# Mutating a nanobody against CoA pyrophosphatase

The target is CoA pyrophosphatase from Flavobacteriales: MIERLSSLLKEEPPGYKAQSLLSLGDRVPPDADEFDRLNARKAGVMVLLFLESGSWHTVLINRPSYPGTHSDQMAFPGGKHEEGDVDLLQTALRETHEEIELPPDRIEHVGPLSPLYIPPSNFMVHPYVGMLEGERRWIPEVAEVAEIIEMPLEIIVGTQHVKSHPVRTRYGKMMVPAYEFNGHIIWGATGMMLAEPAAAVGQAGFGNANI

The starting nanobody (both chains are numbered sequentially): QVQLVESGGGLVQPGGSLRLSCAASGSIFSEDAFGWYRQAPGKQRELVAHITSDGEINYADSVKGRFTISRDNAKNTVYLQMNSLKPEDTAVYYCNEYSGDDVFGRIVVNGFETSWGQGTQVTVSS

All structures and binding effects described here are computed predictions, not measurements.

## Design 1: I28F

With I28F, predicted affinity is neither gained nor lost. The binder's Ile28, in CDR1, has no lasting contact with the target, whereas phenylalanine reaches the target's Arg170. An aromatic ring can lie comfortably against arginine, but this contact appears to add little. The starting sequence remains the working design.

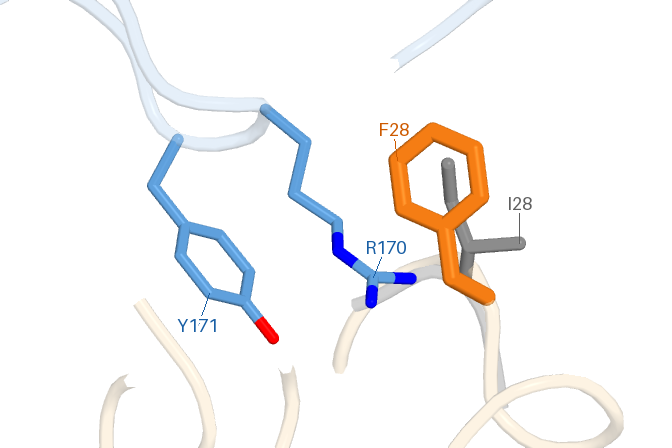
I28F near the target's Arg170 and Tyr171, with the old side chain gray, the new one orange and target residues blue. These views use one predicted model apiece and draw its polar contacts as dashes; only those that persist from model to model count as bonds in the text.

## Design 2: D54S, Y98W, D101N and G105H

The prediction for D54S, Y98W, D101N and G105H is that binding is down. In the working design, Asp54 in CDR2 forms a salt bridge with the target's Arg41. In CDR3, Tyr98 rests on the target's Pro119 and Pro120, Asp101 hydrogen-bonds through its backbone to the target's Tyr66, and Gly105 grazes the target's Lys80.

The mutant has no reliable pose. Serine cannot keep the salt bridge, and tryptophan may crowd the prolines, but the effects cannot be separated. The set is dropped.

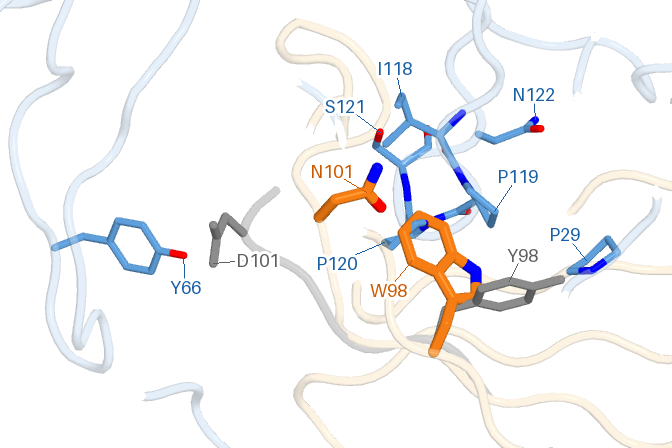
D101N and Y98W laid onto the earlier pose, with target residues including Tyr66, Pro119 and Pro120.

## Design 3: D32S

The D32S mutant looks like a wash in predicted binding. Aspartate and serine at this CDR1 position both only brush the target's Arg170 and Tyr171, so the charge seems to matter little in this pose. The working design keeps Asp32.

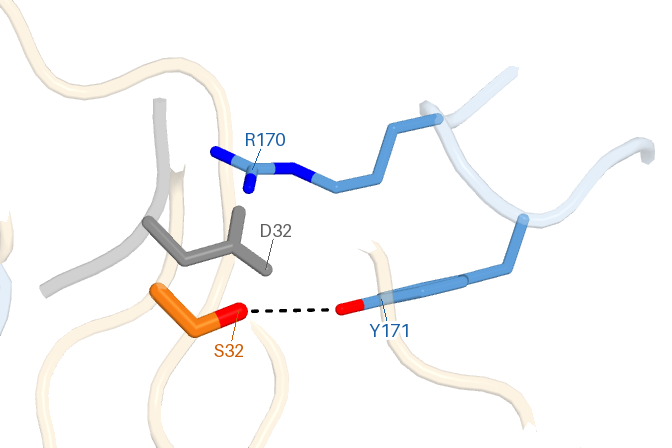
D32S beside the target's Arg170 and Tyr171.

## Design 4: S27T, Y98H and V109S

The affinity predicted for S27T, Y98H and V109S trails that of the working design. Ser27 in CDR1 only skims the target's Tyr171. Val109 in CDR3, however, sits against the target's Met74 and Ala75, with its backbone hydrogen-bonded to Thr190 of the target.

No dependable pose emerges. Serine gives up valine's nonpolar surface, and histidine offers the target's prolines a smaller, more polar ring than Tyr98 does. Either could contribute, and none of the mutations is kept.

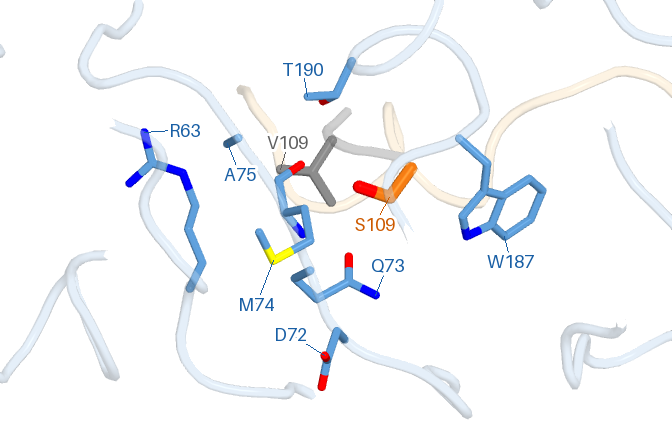
V109S among target residues including Met74, Ala75 and Thr190.

## Design 5: S27G, E31Y, Y59H and S99T

With S27G, E31Y, Y59H and S99T, predicted binding deteriorates. The binder's Glu31 (CDR1) and Tyr59 (CDR2) make no stable contacts, and its Ser27 is marginal. Only Ser99 in CDR3 leans firmly on the target, at Tyr171. Threonine's extra methyl might fit poorly there, but the mutant's placement is too uncertain to tell. The working design stands.

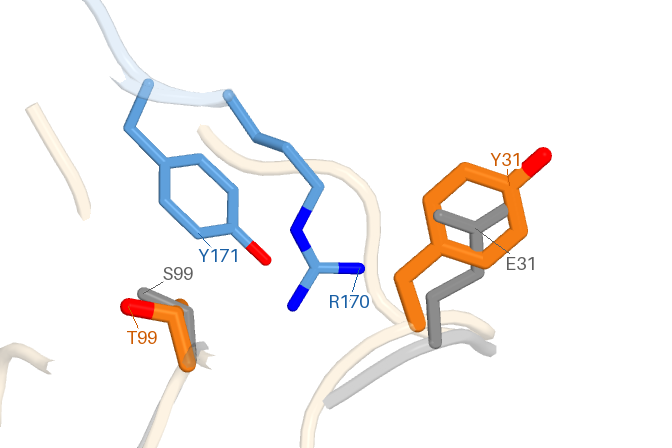
S99T and E31Y laid onto the earlier pose, near the target's Arg170 and Tyr171.

## Design 6: F112W

As a result of F112W, predicted affinity is gained. Phe112 in CDR3 lies against the target's Pro119 and Pro120. Tryptophan keeps those contacts and extends to the target's Arg27, Ile118 and Ala189. The larger ring probably covers this mostly nonpolar patch more fully.

The gain comes even though the binder's Asp101 loses its bond to the target's Tyr66. This becomes the working design.

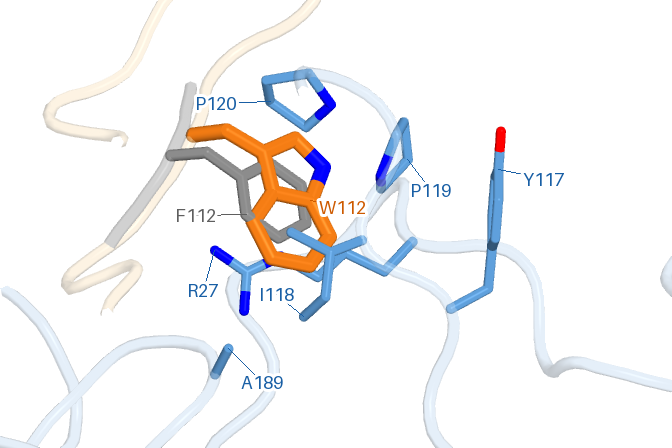
F112W with target residues including Arg27, Ile118, Pro119, Pro120 and Ala189.

## Design 7: E56N, D101T and V108I

For E56N, D101T and V108I, the computed call is that binding is up. Glu56 in CDR2 forms a salt bridge with the target's Arg41. Asparagine gives that up, but still touches the arginine and adds a hydrogen bond to the target's Asn122. A neutral amide may suffice because the binder's Asp54 already pairs with Arg41.

In CDR3, position 101 has only glancing contacts before and after. Val108 meets the target's Arg63 and Gln73, while Ile108 merely grazes its Ala189, so these contacts do not explain the gain. No mutation can take sole credit, and all three enter the working design.

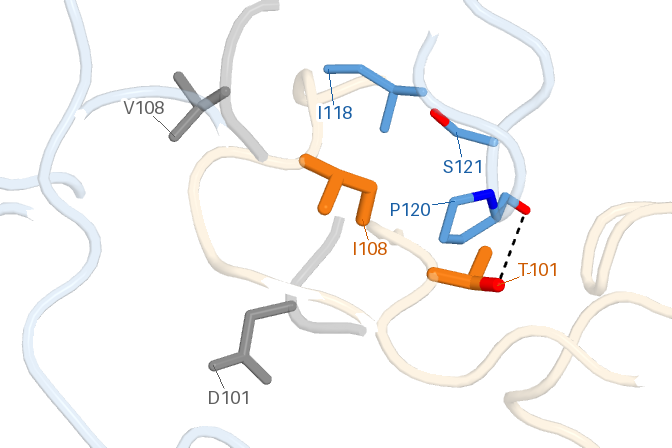
D101T and V108I near the target's Ile118, Pro120 and Ser121, with the old binder laid onto the new pose.

## Design 8: R106G

The R106G mutant looks about even with the working design in predicted binding. Arg106 in CDR3 lies along the target's Arg63 and hydrogen-bonds to the backbone of its Pro64. Glycine instead makes a backbone hydrogen bond to the target's Ser121, and the binder's Phe104 takes over the Arg63 contact. The loop seems to compensate by rearranging. Arg106 stays.

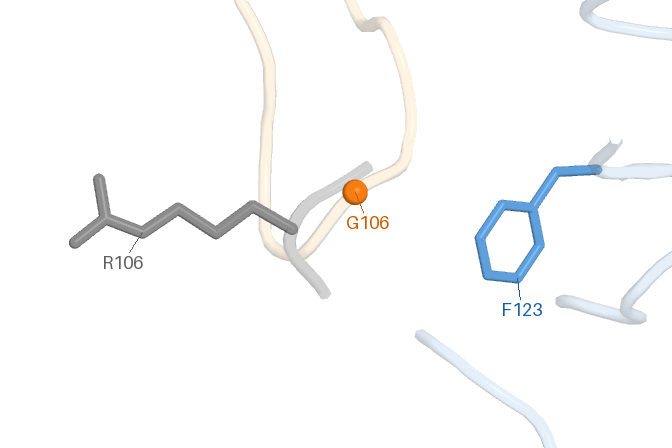
R106G near the target's Phe123, with the old binder laid onto the new pose.

## Design 9: S99D, D102G and R106K

The modelled affinity with S99D, D102G and R106K falls below that of the working design. In CDR3, Asp99 keeps serine's contact with the target's Tyr171 and adds a salt bridge to its Arg170. Gly102 makes a backbone hydrogen bond to the target's Tyr66, which Asp102 only brushes. Lys106 trades the target's Arg63 and Pro64 for a salt bridge with its Glu144.

Meanwhile, the binder's His50 loses contact with the target's Asn122. The contacts give no clear cause for the decline, but they show that new salt bridges need not improve a design. The set is discarded.

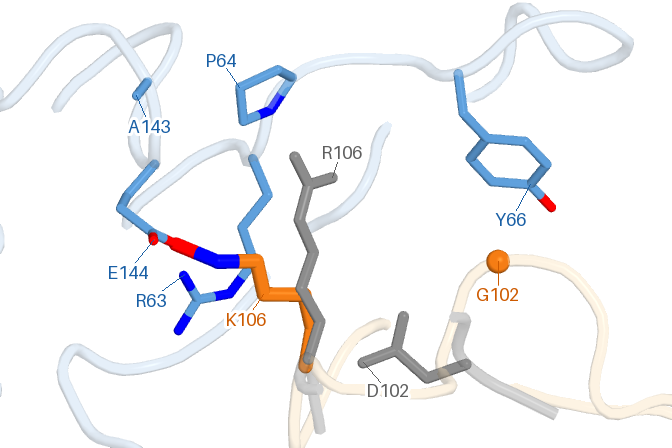
R106K and D102G with target residues including Arg63, Pro64, Tyr66 and Glu144.

## Design 10: G26Q, N56R, S99R and G111S

With G26Q, N56R, S99R and G111S, predicted binding deteriorates sharply, and no trustworthy pose is found. The binder's Asn56 and Ser99 sit near the target's Arg41 and Arg170, respectively, so arginines here could meet charge repulsion. Gly26 (CDR1) lightly touches the target's Tyr171, and Gly111 (CDR3) its Leu24, Arg27 and Trp187. Replacing glycines may also restrict the loops. Nothing is carried forward.

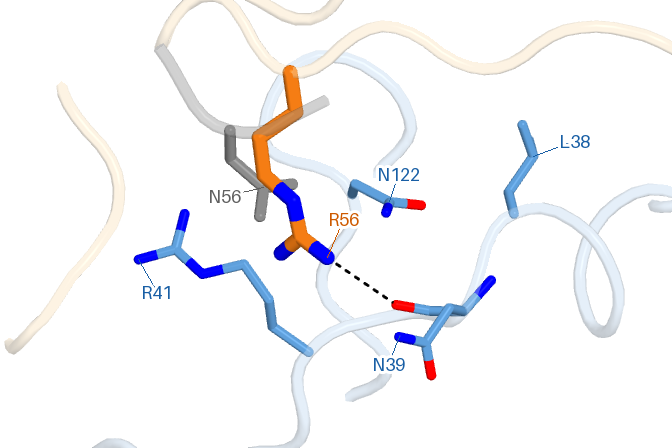
N56R near the target's Leu38, Asn39, Arg41 and Asn122.

## Design 11: A33T, N110H and G111P

As a result of A33T, N110H and G111P, much predicted affinity is lost. Ala33 in CDR1 fits against the target's Pro120, and Asn110 in CDR3 against its Trp187. Both replacements are bulkier, and proline constrains the backbone just before the binder's Trp112. Crowding and loop strain are plausible, though the mutant has no firm pose to check. The working design is unchanged.

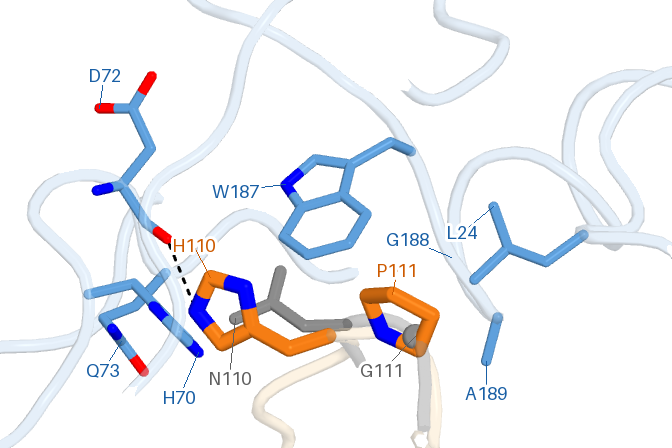
N110H and G111P with target residues including Leu24, Trp187 and Ala189.

## Design 12: H50D

The prediction for H50D is that binding is far down. His50 in CDR2 hydrogen-bonds to the backbone of the target's Pro119 and nestles against its Asn122. With aspartate, the binder cannot be placed reliably.

Proline's backbone offers only a carbonyl, which needs a hydrogen-bond donor. Histidine can be one, while a charged aspartate cannot and also lacks the ring. That likely explains the loss, and His50 is retained.

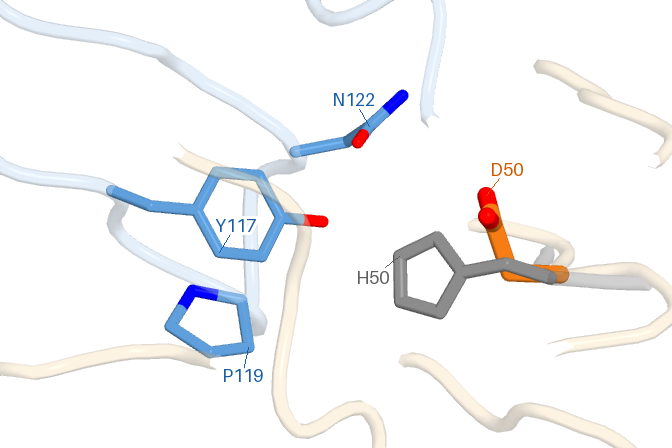
H50D laid onto the earlier pose, beside the target's Tyr117, Pro119 and Asn122.

## Design 13: N56G, D102V and G111D

The N56G, D102V and G111D mutant looks like a large step backward in predicted binding. Gly56 loses asparagine's contacts with the target's Arg41 and Asn122, and Val102 loses aspartate's faint contact with the target's Tyr66. Asp111 presses against the target's Trp187, a poor partner for a negative charge.

Every replacement of the binder's Gly111 so far accompanies a large predicted loss, though always alongside other mutations. This set is dropped too.

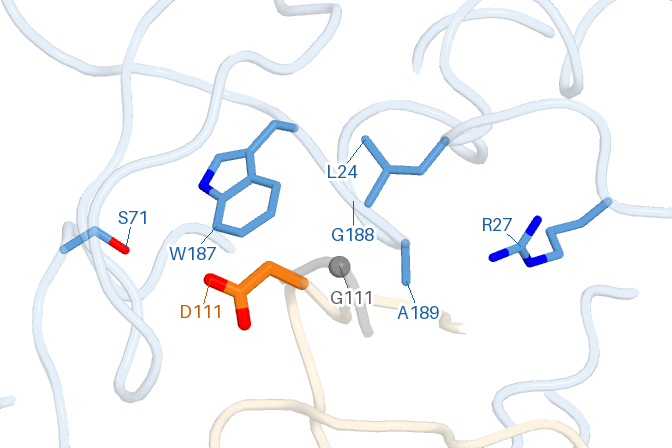
G111D among target residues including Leu24, Arg27 and Trp187.

## Design 14: D32N, F34M, V109I and E113I

The affinity predicted for D32N, F34M, V109I and E113I exceeds that of the working design. In CDR3, Glu113 hardly reaches the target's Met174, whereas isoleucine settles against its Tyr171, a suitable surface for a nonpolar side chain.

In CDR1, Asp32 by now has a salt bridge to the target's Arg170 and a hydrogen bond to its Tyr171. Asparagine keeps just a hydrogen bond to Arg170. The binder's position 34 has no persistent contact either way, and its position 109 goes from skimming the target's Ala189 to no regular contact. Ile113 is a plausible contributor, but is not tested alone. All four mutations join the working design.

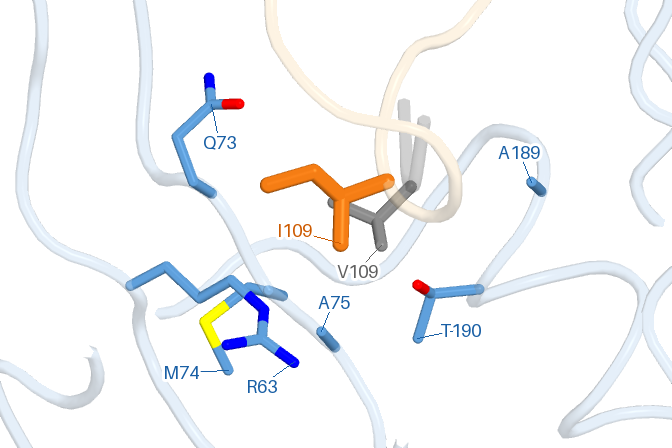
V109I with target residues including Met74, Ala75, Ala189 and Thr190.

## Design 15: D102R

With D102R, computed binding deteriorates. In the current pose, Asp102 in CDR3 touches the target's Thr69 and hydrogen-bonds to its His70 and Gln73. Arginine only brushes the target's Tyr66, and the binder's Asn32 and Ser99 lose their hydrogen bonds to the target's Arg170 and Tyr171.

A short hydrogen-bond acceptor seems to suit this site, which agrees with the predicted losses for the designs containing glycine or valine here. Asp102 stays.

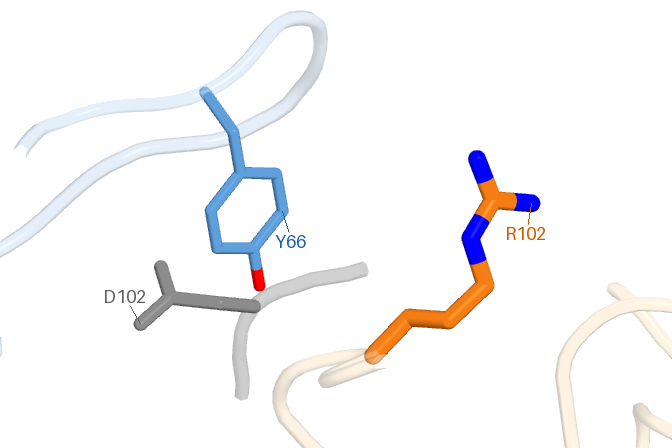
D102R near the target's Tyr66, with the old binder laid onto the new pose.

## Design 16: D54V

As a result of D54V, predicted affinity drops steeply. Valine cannot replace the salt bridge from Asp54 in CDR2 to the target's Arg41, and no credible pose remains. Together with the design containing D54S, this suggests that the charge pair anchors the binder. The mutation is not kept.

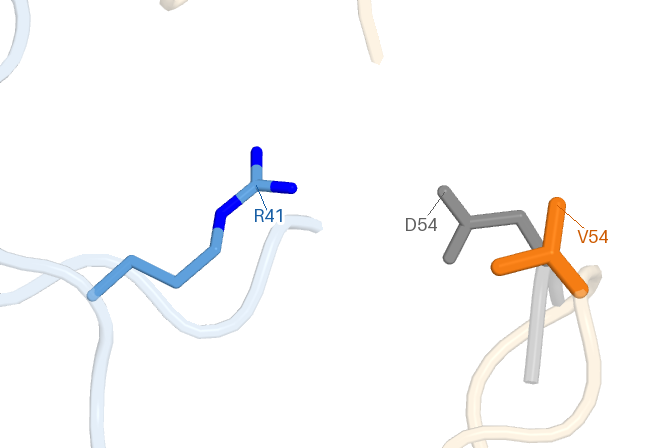
D54V beside the target's Arg41.

## Design 17: I107E

For I107E, the computed call is that binding is far down. Ile107 in CDR3 tucks against the target's Gly79, Lys80 and Phe123. The glutamate mutant has no well-defined pose. Despite the nearby lysine, this site seems to need nonpolar contact, and burying a carboxylate is costly. Ile107 is retained.

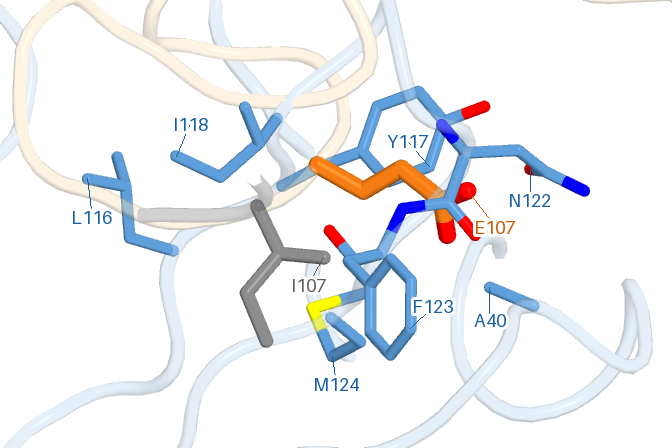
I107E laid onto the earlier pose, with target residues including Ile118, Asn122 and Phe123.

## What the target wants from a binder

The best overall is design 14, which carries D32N, F34M, E56N, D101T, V108I, V109I, F112W and E113I. It is predicted to bind far better than the starting nanobody, and its modelled interface is moderately confident.

Its sequence is: QVQLVESGGGLVQPGGSLRLSCAASGSIFSENAMGWYRQAPGKQRELVAHITSDGNINYADSVKGRFTISRDNAKNTVYLQMNSLKPEDTAVYYCNEYSGTDVFGRIIINGWITSWGQGTQVTVSS

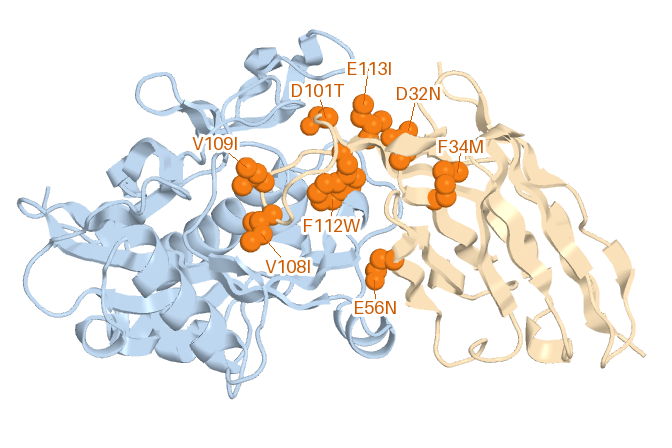
The final complex, with the target pale blue, the binder pale orange and the side chains that differ from the start as orange spheres.

The clearest preferences in the predictions come from single mutations. They favor a large aromatic at binder position 112 over the target's Ile118, Pro119 and Pro120, and a nonpolar side chain at 107 against the target's Phe123. They also favor a donor ring at 50 for the backbone of the target's Pro119, an acid at 54 for its Arg41, and a short acceptor at 102 for its His70 and Gln73.

With less certainty, because these positions change only in groups, the predictions favor the binder's Tyr98 and Ala33 by the target's prolines, Asn56 by its Asn122, Ser99 and Ile113 by its Tyr171, and a glycine at 111. Binder positions 28, 32 and 106 tolerate the single mutations tried.

The predictions argue against removing the charge at binder position 54, placing acids at 50 or 107, and putting arginine at 102 or, more tentatively, at 56 or 99. Extra salt bridges alone are a poor guide, since the modelled CDR3 contacts shift from design to design.